Biochemist: The target is allophanate hydrolase subunit 1 from Psychromonas.

Target sequence: MIKAVNENSFLITLSDRIDLSLTSRIAHLVKQIDATFPKGSLLDVTPSYTTALVQINLLTITPLVAETLLLTLCDEMNQSADTLSEVTGKLIELPVYYDQSVGWDLQKVASDKCLSIEQVIALHSDKPYQVCAVGFAPGFAFLAALDAKICQPRHTSPRAFVPAGSVAIADTQTAVYPSDSPGGWHIIGNCPLTLFDTTQVPISPFQIGDRVKFNPITRQQFIALGGKVTDE

Starting minibinder sequence: PSRLEEIRQIQRDYMKRSEEIFQSFKDRLKELLEEGEPDDPEAKKKAHQVKINYQREQQDAYDDKMEKIREVLAR

The predicted pose of the binder on its target:
């Protein structure tokens, strides 16, 4: 379903509910929008789990032409298999230091789930996750699905400060904080790589349809890569 | 094998290569840290170069995969 939400914006909705099976279809649709729209006619395309928000440049394209293109692409997507998106996505491998000094909730997650810290790390790091949505903050990607053994609700009282690189879990989702920000997710480690850099294209490595795998690193490796530890 | 199965095999090969590139990155960092302290400015400079080479290798692997997929789709 395509809905004009104002004079220069369209919301494309595939489902009212989060449905991970639609991630490949959204990724395919976003690529086709980028490929089909005339140069300079798109201001932004913002994918989320089952939706895409399309903002157009009214100086270069009319809403009628834009809506017609979007309807055509959505109809084409409904006829196409989702498999192409599954095979065109990147595998993004991220180094993570899993330790209480940077993963402030790691021990509590382990205790609450009746697991050892090593078991929490293994469950979090042993499989790739899908990028299901991008947004909230620049460079923030929502990754799913966590092993059920480590799923738990976000904090009722969020922290005022979560450092950039913090690896976090909440409900069935995990993420890496691309910059310092407040946050209510459980922090279990830190990735020392810069995941949001306005001086680069792309500014963020994450696109819907990509997969992310977390790989444990040692404290020495973390520090060598520019990671910061406030405690010893 | 169908074109879809060829593409799936290309994807599996890419994922294996990507994992090997990451493991090589970790091994290189380990070797570097056997030579010095992680806070040493020279060690940090070398680790930065290791990271740049890692990112380039991952991009190359992805580009190679996409080229192979394009070739299959063009037939």
């Amino acid at each position: 379903m395509i809905k004009a939400v104002n004079e220069n914006s369209f919301l494309i909705t595939l489902s009212d509910r989060i449905d991970l099976s639609l991630t490949s279809r959204i990724a395919h649709l976003v690529k086709q929008i980028d490929a089909t729209f005339p140069k300079g006619s798109l201001l932004d395309v913002t994918p989320s789990y089952t939706t895409a928000l399309v903002q157009i440049n009214l100086l270069t394209i009319t809403p009628l032409v834009a809506e017609t293109l979007l309807l055509t692409l959505c109809d084409e997507m409904n006829q196409s298999a989702d498999t192409l998106s599954e095979v065109t996505g990147k595998l993004i491998e991220l180094p993570v230091y899993y330790d209480q000094s940077v993963g402030w909730d790691l021990q509590k997650v382990a205790s609450d789930k009746c697991l050892s810290i090593e078991q929490v790390i293994a469950l979090h790091s042993d499989k790739p996750y899908q990028v299901c949505a991008v947004g909230f903050a620049p460079g923030f990607a929502f990754l799913a699905a966590l092993d059920a053994k480590i799923c738990q609700p976000r904090h009722t009282s969020p922290r005022a400060f979560v450092p950039a690189g913090s690896v976090a879990i909440a409900d069935t989702q995990t993420a890496v904080y691309p910059s310092d920000s407040p946050g209510g997710w459980h922090i279990i480690g830190n990735c020392p790589l810069t995941l949001f850099d306005t001086t680069q294209v792309p500014i963020s490595p994450f696109q819907i349809g990509d997969r992310v795998k977390f790989n444990p690193i040692t404290r020495q490796q973390f520090i060598a890569l520019g990671g910061k530890v406030t405690d010893e | 094998p169908s074109r879809l199965e060829e593409i799936r095999q290309i994807q599996r090969d890419y994922m294996k290569r990507s994992e090997e590139i990451f493991q090589s990155f970790k091994d290189r960092l380990k070797e570097l840290l056997e030579e010095g302290e992680p806070d040493d400015p020279e060690a940090k400079k070398k680790a930065h170069q290791v990271k740049i080479n890692y990112q380039r290798e991952q991009q190359d692997a992805y580009d190679d995969k996409m080229e192979k997929i394009r070739e299959v789709l063009a037939r």

Structural biologist: The structures and the effects of every mutation are computed predictions, not measurements.

Biochemist: What does R8M do to the binder?

Structural biologist: It ranks lower than the start. In the binder's first helix, arginine only grazes target T83 and V87, whereas methionine rests against both. Elsewhere, though, binder K26 loses its contact with target I217 and a backbone hydrogen bond to Q221, which may outweigh the local gain.

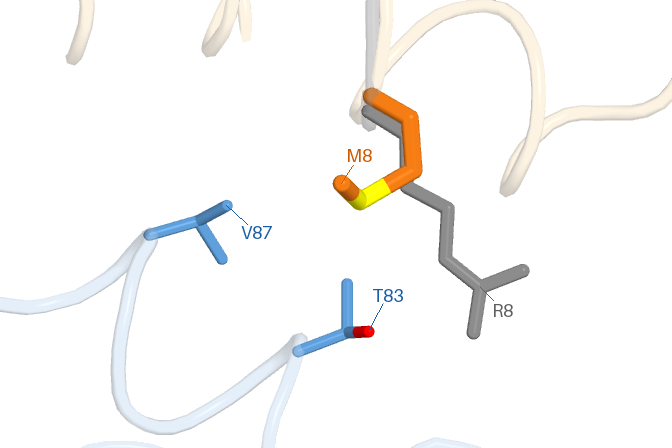
R8M beside target T83 and V87, with the old binder laid onto the new pose, the old side chain gray, the new one orange and target residues blue. Dashes in these pictures mark polar contacts in a single prediction; the text follows the consensus of the predictions, so the two can differ.

Biochemist: What about L4A, one turn away?

Structural biologist: The calculation disfavors it. Leucine has only a glancing contact with target T83, yet with alanine the binder cannot be placed reliably. So small a contact does not readily explain the result.

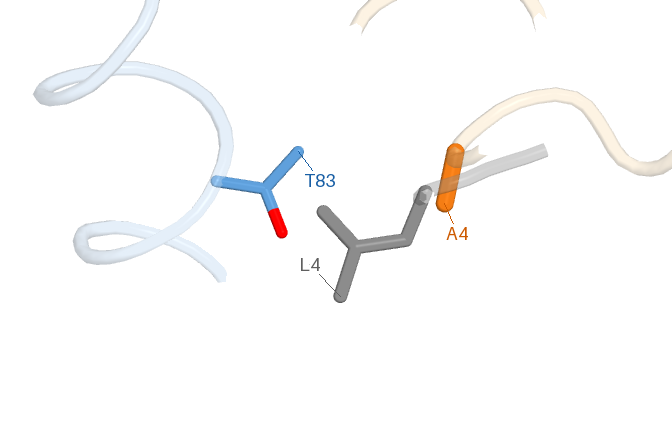
L4A next to target T83.

Biochemist: How does A47W fare in the second helix?

Structural biologist: It scores far below the start. Alanine sits against A224 in a target helix, and the tryptophan variant has no dependable docking position. Two alanines meeting suggest a close approach, with little room for an indole ring.

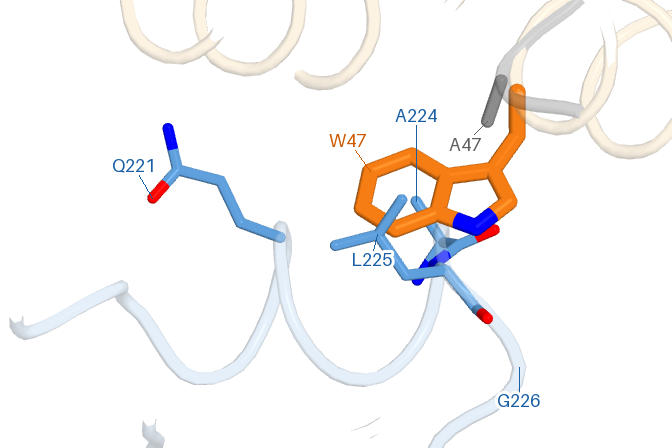
A47W laid onto the earlier pose, with target Q221, A224, L225 and G226.

Biochemist: And F22I in the first helix?

Structural biologist: By the model, that variant is much less likely to bind. Phenylalanine lies across E93, L94, P95 and N215 on the target's strands; with isoleucine, the arrangement becomes uncertain. A shorter, branched side chain probably cannot cover the same surface.

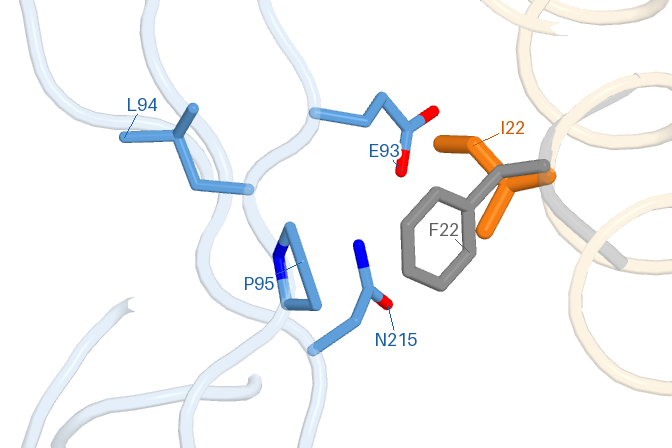
F22I laid onto the earlier pose, with target E93, L94, P95 and N215.

Biochemist: What happens with D39F/L73F?

Structural biologist: The pair ranks far lower. D39 in the binder's loop skims target I223, and L73 in its second helix skims target L84. With both phenylalanines there is no trustworthy pose, so the contacts offer no explanation, and neither mutation can be singled out.

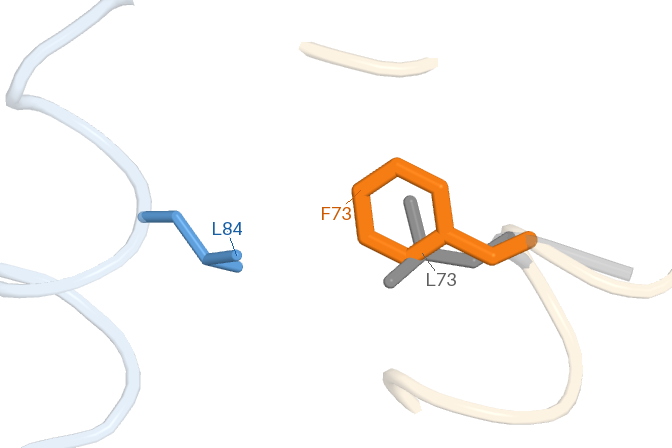
L73F laid onto the earlier pose, near target L84.

Biochemist: Where does I7Y rank?

Structural biologist: Far below the start, which is still the running best. Isoleucine in the first helix makes a hydrophobic contact with target V87, while the tyrosine variant cannot be positioned with confidence. Its long, polar-tipped ring may be too bulky here.

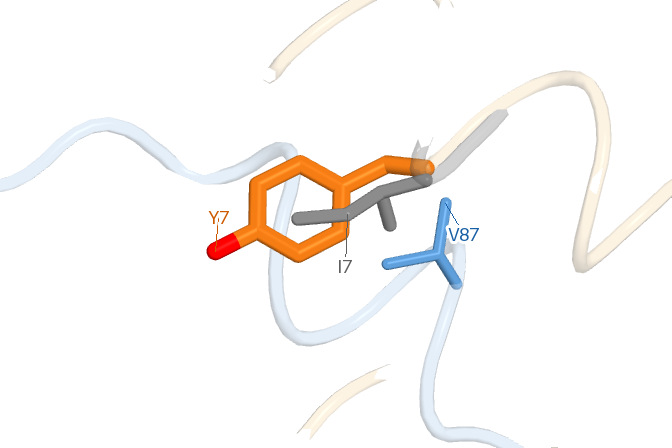
I7Y laid onto the earlier pose, beside target V87.

Biochemist: What does Q11D give?

Structural biologist: It is strongly favored by the calculation and becomes the running best. Glutamine in the first helix leans on target V87; aspartate forms a salt bridge with target R211. Binder R8 also gains a salt bridge with target E86, and binder M15 meets R211. Those charge pairs plausibly drive the improvement, even though binder K65 now lies near the similarly positive R211.

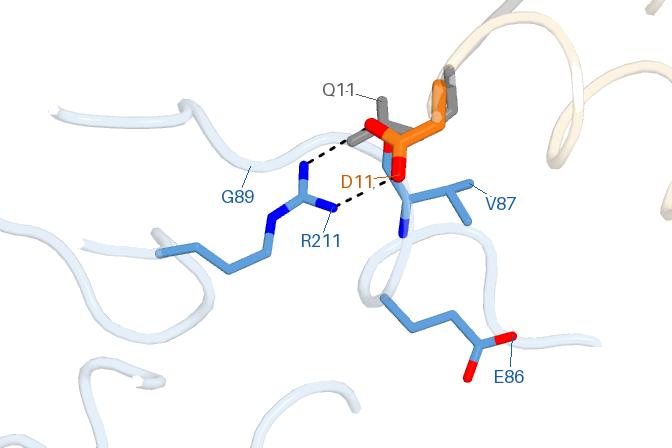
Q11D among target E86, V87, G89 and R211.

Biochemist: With D11 carried forward, how does E19K/F25M do?

Structural biologist: It scores far below the running best. Both sites are in the first helix. Lysine removes the like-charge pairing with target E93 but hardly reaches that residue, and methionine keeps little of phenylalanine's contact with target L225. Binder K26 also loses its backbone hydrogen bond to target Q221, and binder P38 leaves target Q220 and A224. Looser packing along that target helix may be the cost, though the two mutations are not separated.

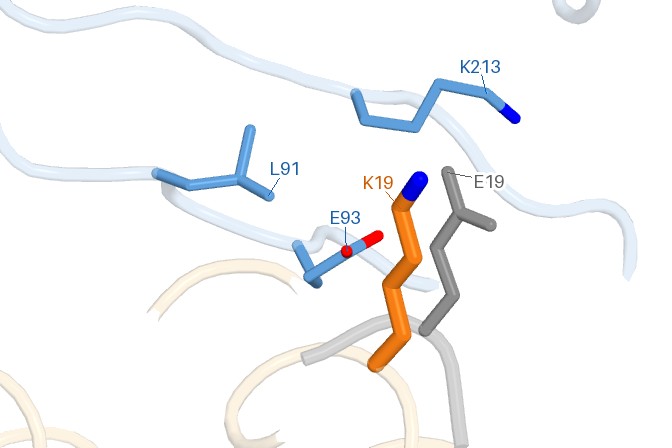
E19K with target L91, E93 and K213.

Biochemist: And E19D alone?

Structural biologist: That ranks higher and joins Q11D in the running best. Like glutamate, aspartate sits near the negative target E93, but it adds a backbone hydrogen bond to that residue and a salt bridge with target K213. The shorter side chain seems to position the same charge more usefully.

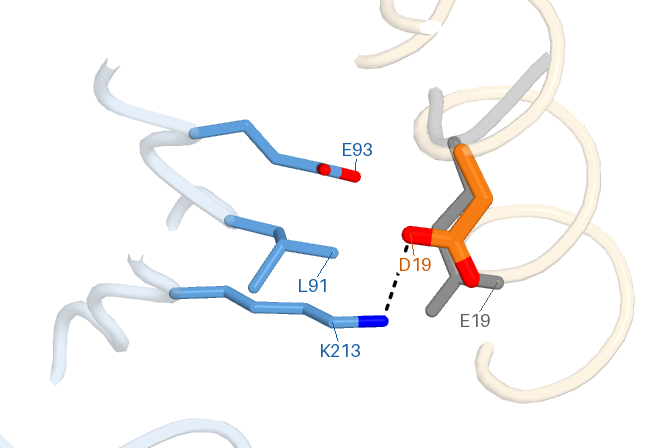
E19D with target L91, E93 and K213.

Biochemist: What comes of D19L/F22D?

Structural biologist: Binding becomes much less likely, by the model, and the pose is unresolved. Leucine cannot make the salt bridge to target K213, while aspartate replaces the ring covering target E93, P95 and N215 with a charge that could repel E93. Either mutation could be responsible, or both.

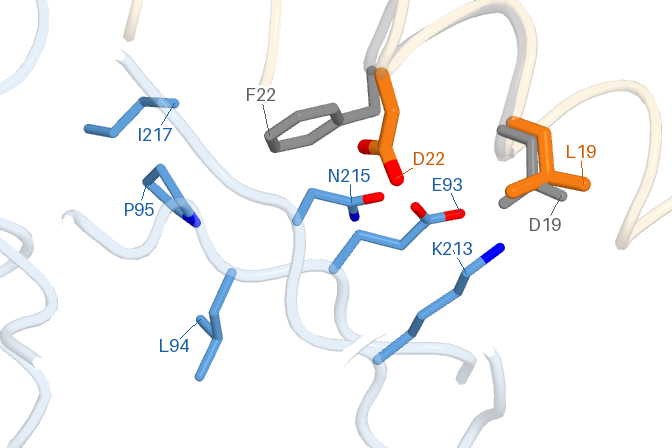
F22D and D19L laid onto the earlier pose, with target E93, L94, P95, K213, N215 and I217.

Biochemist: How does K26M/D39Y compare?

Structural biologist: It scores below the running best. In the first helix, lysine's hydrogen bonds with the target's P216 backbone and Q221 give way to methionine resting on I217. In the binder's loop, tyrosine engages target I223 more fully than aspartate does. Binder L7's position, still isoleucine here, gains contact with target V87, but binder L29 and P38 lose target Q221 and A224, respectively. The new hydrophobic contacts apparently do not repay the losses.

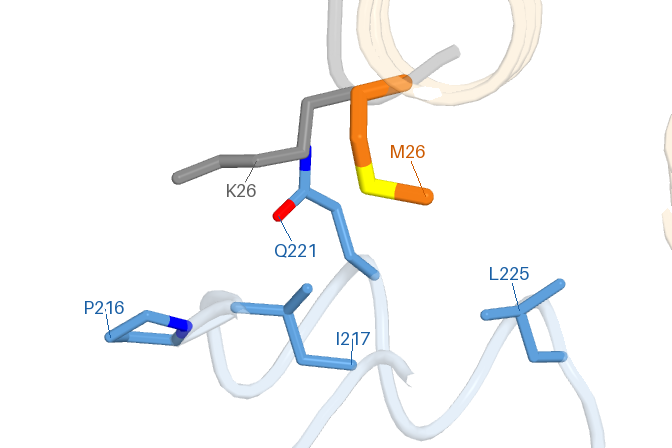
K26M with target P216, I217, Q221 and L225.

Biochemist: What about K44F?

Structural biologist: The calculation heavily disfavors it. This second-helix lysine only brushes target I223 and A224, and the phenylalanine variant has no reliable placement. Those faint contacts leave the size of the drop unexplained.

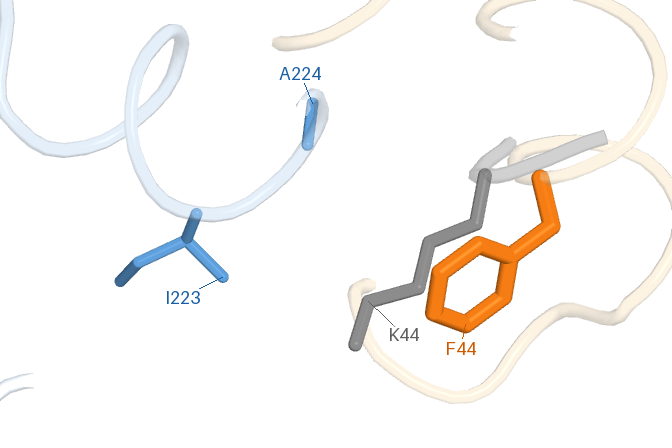
K44F laid onto the earlier pose, near target I223 and A224.

Biochemist: And the step with F22M/L29F?

Structural biologist: It ranks far lower. In the running best, F22 covers target E93, P95 and N215, while L29, further along the first helix, fits against target Q221 and L225. The variant's docking is uncertain. Both sites stay hydrophobic, which suggests that shape matters at one or both.

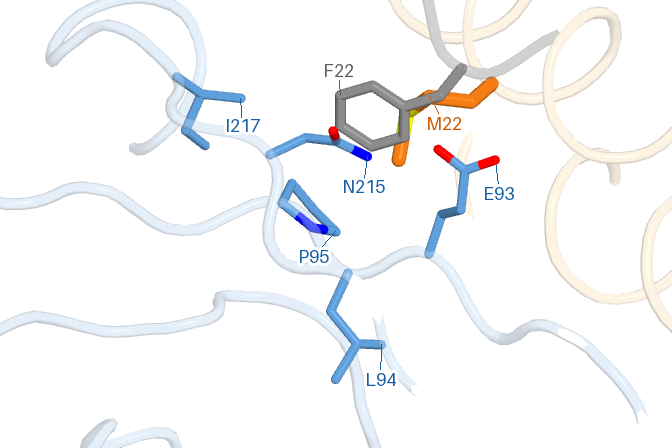
F22M with target E93, L94, P95, N215 and I217.

Biochemist: What is the effect of P38M/Q58R?

Structural biologist: That step is strongly disfavored. In the second helix, glutamine scarcely reaches target E93, whereas arginine hydrogen-bonds to the target's L91 backbone and lies against I92. But the loop proline nestles against target Q220, I223 and A224, and methionine finds no lasting contact. Binder A47 loses A224 too. Releasing this end of the interface may cost more than arginine adds.

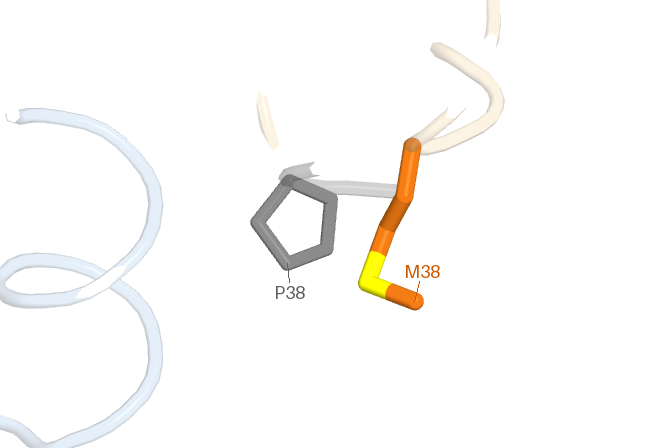
P38M with the old binder laid onto the new pose and no target residue close enough to draw.

Biochemist: How does I7L/K26T fare?

Structural biologist: It scores above the running best, so both first-helix mutations are carried forward. By this stage isoleucine only grazes target T83 and E86, whereas leucine settles against V87. Threonine keeps the backbone hydrogen bond to target Q221 but gives up lysine's bond to the P216 backbone, and binder Y62 loses contact with target G89. A better fit at V87 could account for the gain, but neither mutation is assessed alone.

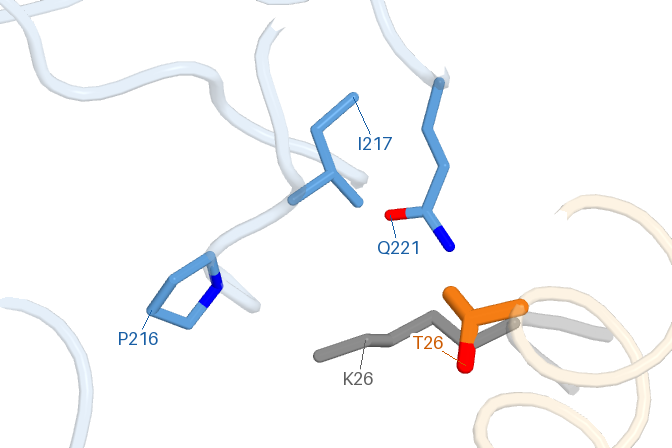
K26T with target P216, I217 and Q221.

Biochemist: What does D19K/Q58K do?

Structural biologist: It makes the design far less likely to bind, by the model. Lysine at binder position 19 retains the backbone hydrogen bond to target E93 and removes the like-charge pairing there, but forfeits the salt bridge with target K213. Lysine at 58 trades a faint contact with E93 for a hydrogen bond to the target's L91 backbone. The lost bridge is a plausible cause, consistent with E19D, though position 58 may contribute.

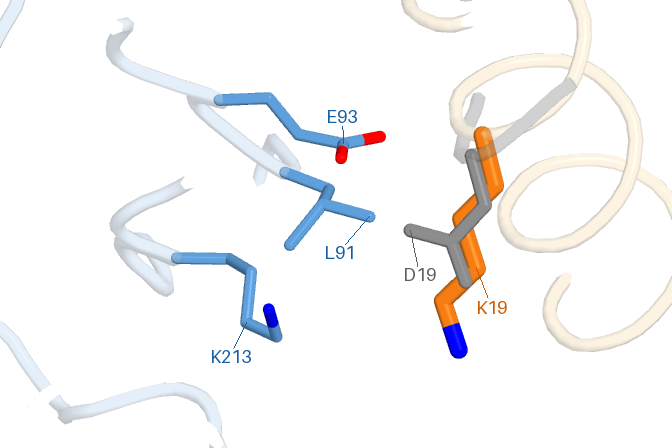
D19K with target L91, E93 and K213.

Biochemist: And K30N?

Structural biologist: It ranks about level with the running best and is not kept. Asparagine in the first helix hydrogen-bonds to target Q221, which lysine hardly contacts. However, binder T26 loses its own bond to Q221, and binder F22 and L33 lose contact with target L94 and A224, respectively. The changes appear to cancel.

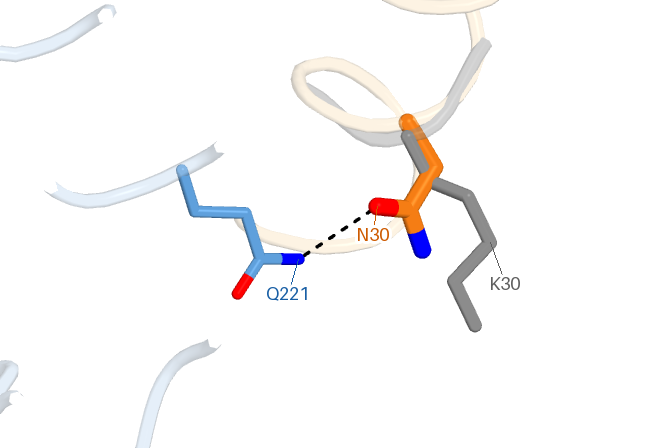
K30N beside target Q221.

Biochemist: Which design ranks highest overall?

Structural biologist: The one carrying I7L/Q11D/E19D/K26T. It scores far above the start, and its interface is predicted with confidence.

Its sequence is: PSRLEELRQIDRDYMKRSDEIFQSFTDRLKELLEEGEPDDPEAKKKAHQVKINYQREQQDAYDDKMEKIREVLAR

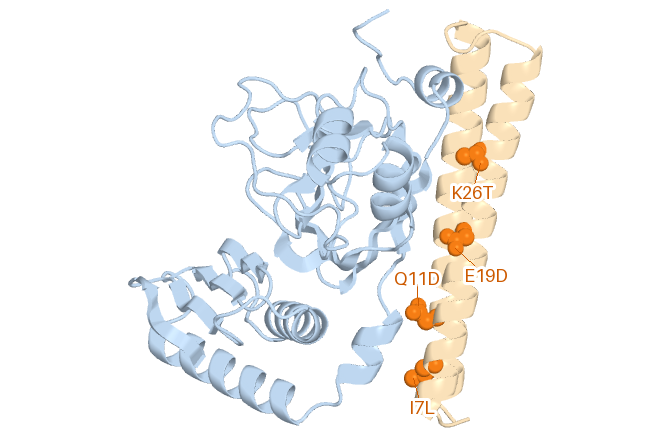
The whole final complex, with the target pale blue, the binder pale orange and the side chains that differ from the start as orange spheres.

Biochemist: So what does this target want from a binder?

Structural biologist: The predictions favor short acidic side chains facing the basic residues on the target's strands: binder D11 for R211 and binder D19 for K213. They also favor a phenylalanine at binder position 22, spread over target E93, L94, P95 and N215. Each preference is supported by a single mutation.

At one end of the interface, they favor keeping binder L4, keeping R8 opposite target E86, and placing an aliphatic side chain at position 7 against target V87. Leucine there is supported only together with binder T26. At the other end, binder F25, L29, L33, P38 and the small A47 form a hydrophobic surface against the target helix spanning Q220 to L225. Binder Y14, Y54, Y62 and K65 add hydrogen bonds to the target backbone, although no step probes them.

The predictions argue against aromatic rings at binder positions 7, 44 and 47, and against replacing F22. Lysine or leucine at 19 and methionine at 25 or 38 also look unfavorable, but only on the evidence of paired mutations. Several variants gain a local contact while losing others and rank no higher, so each new contact needs weighing against the whole interface.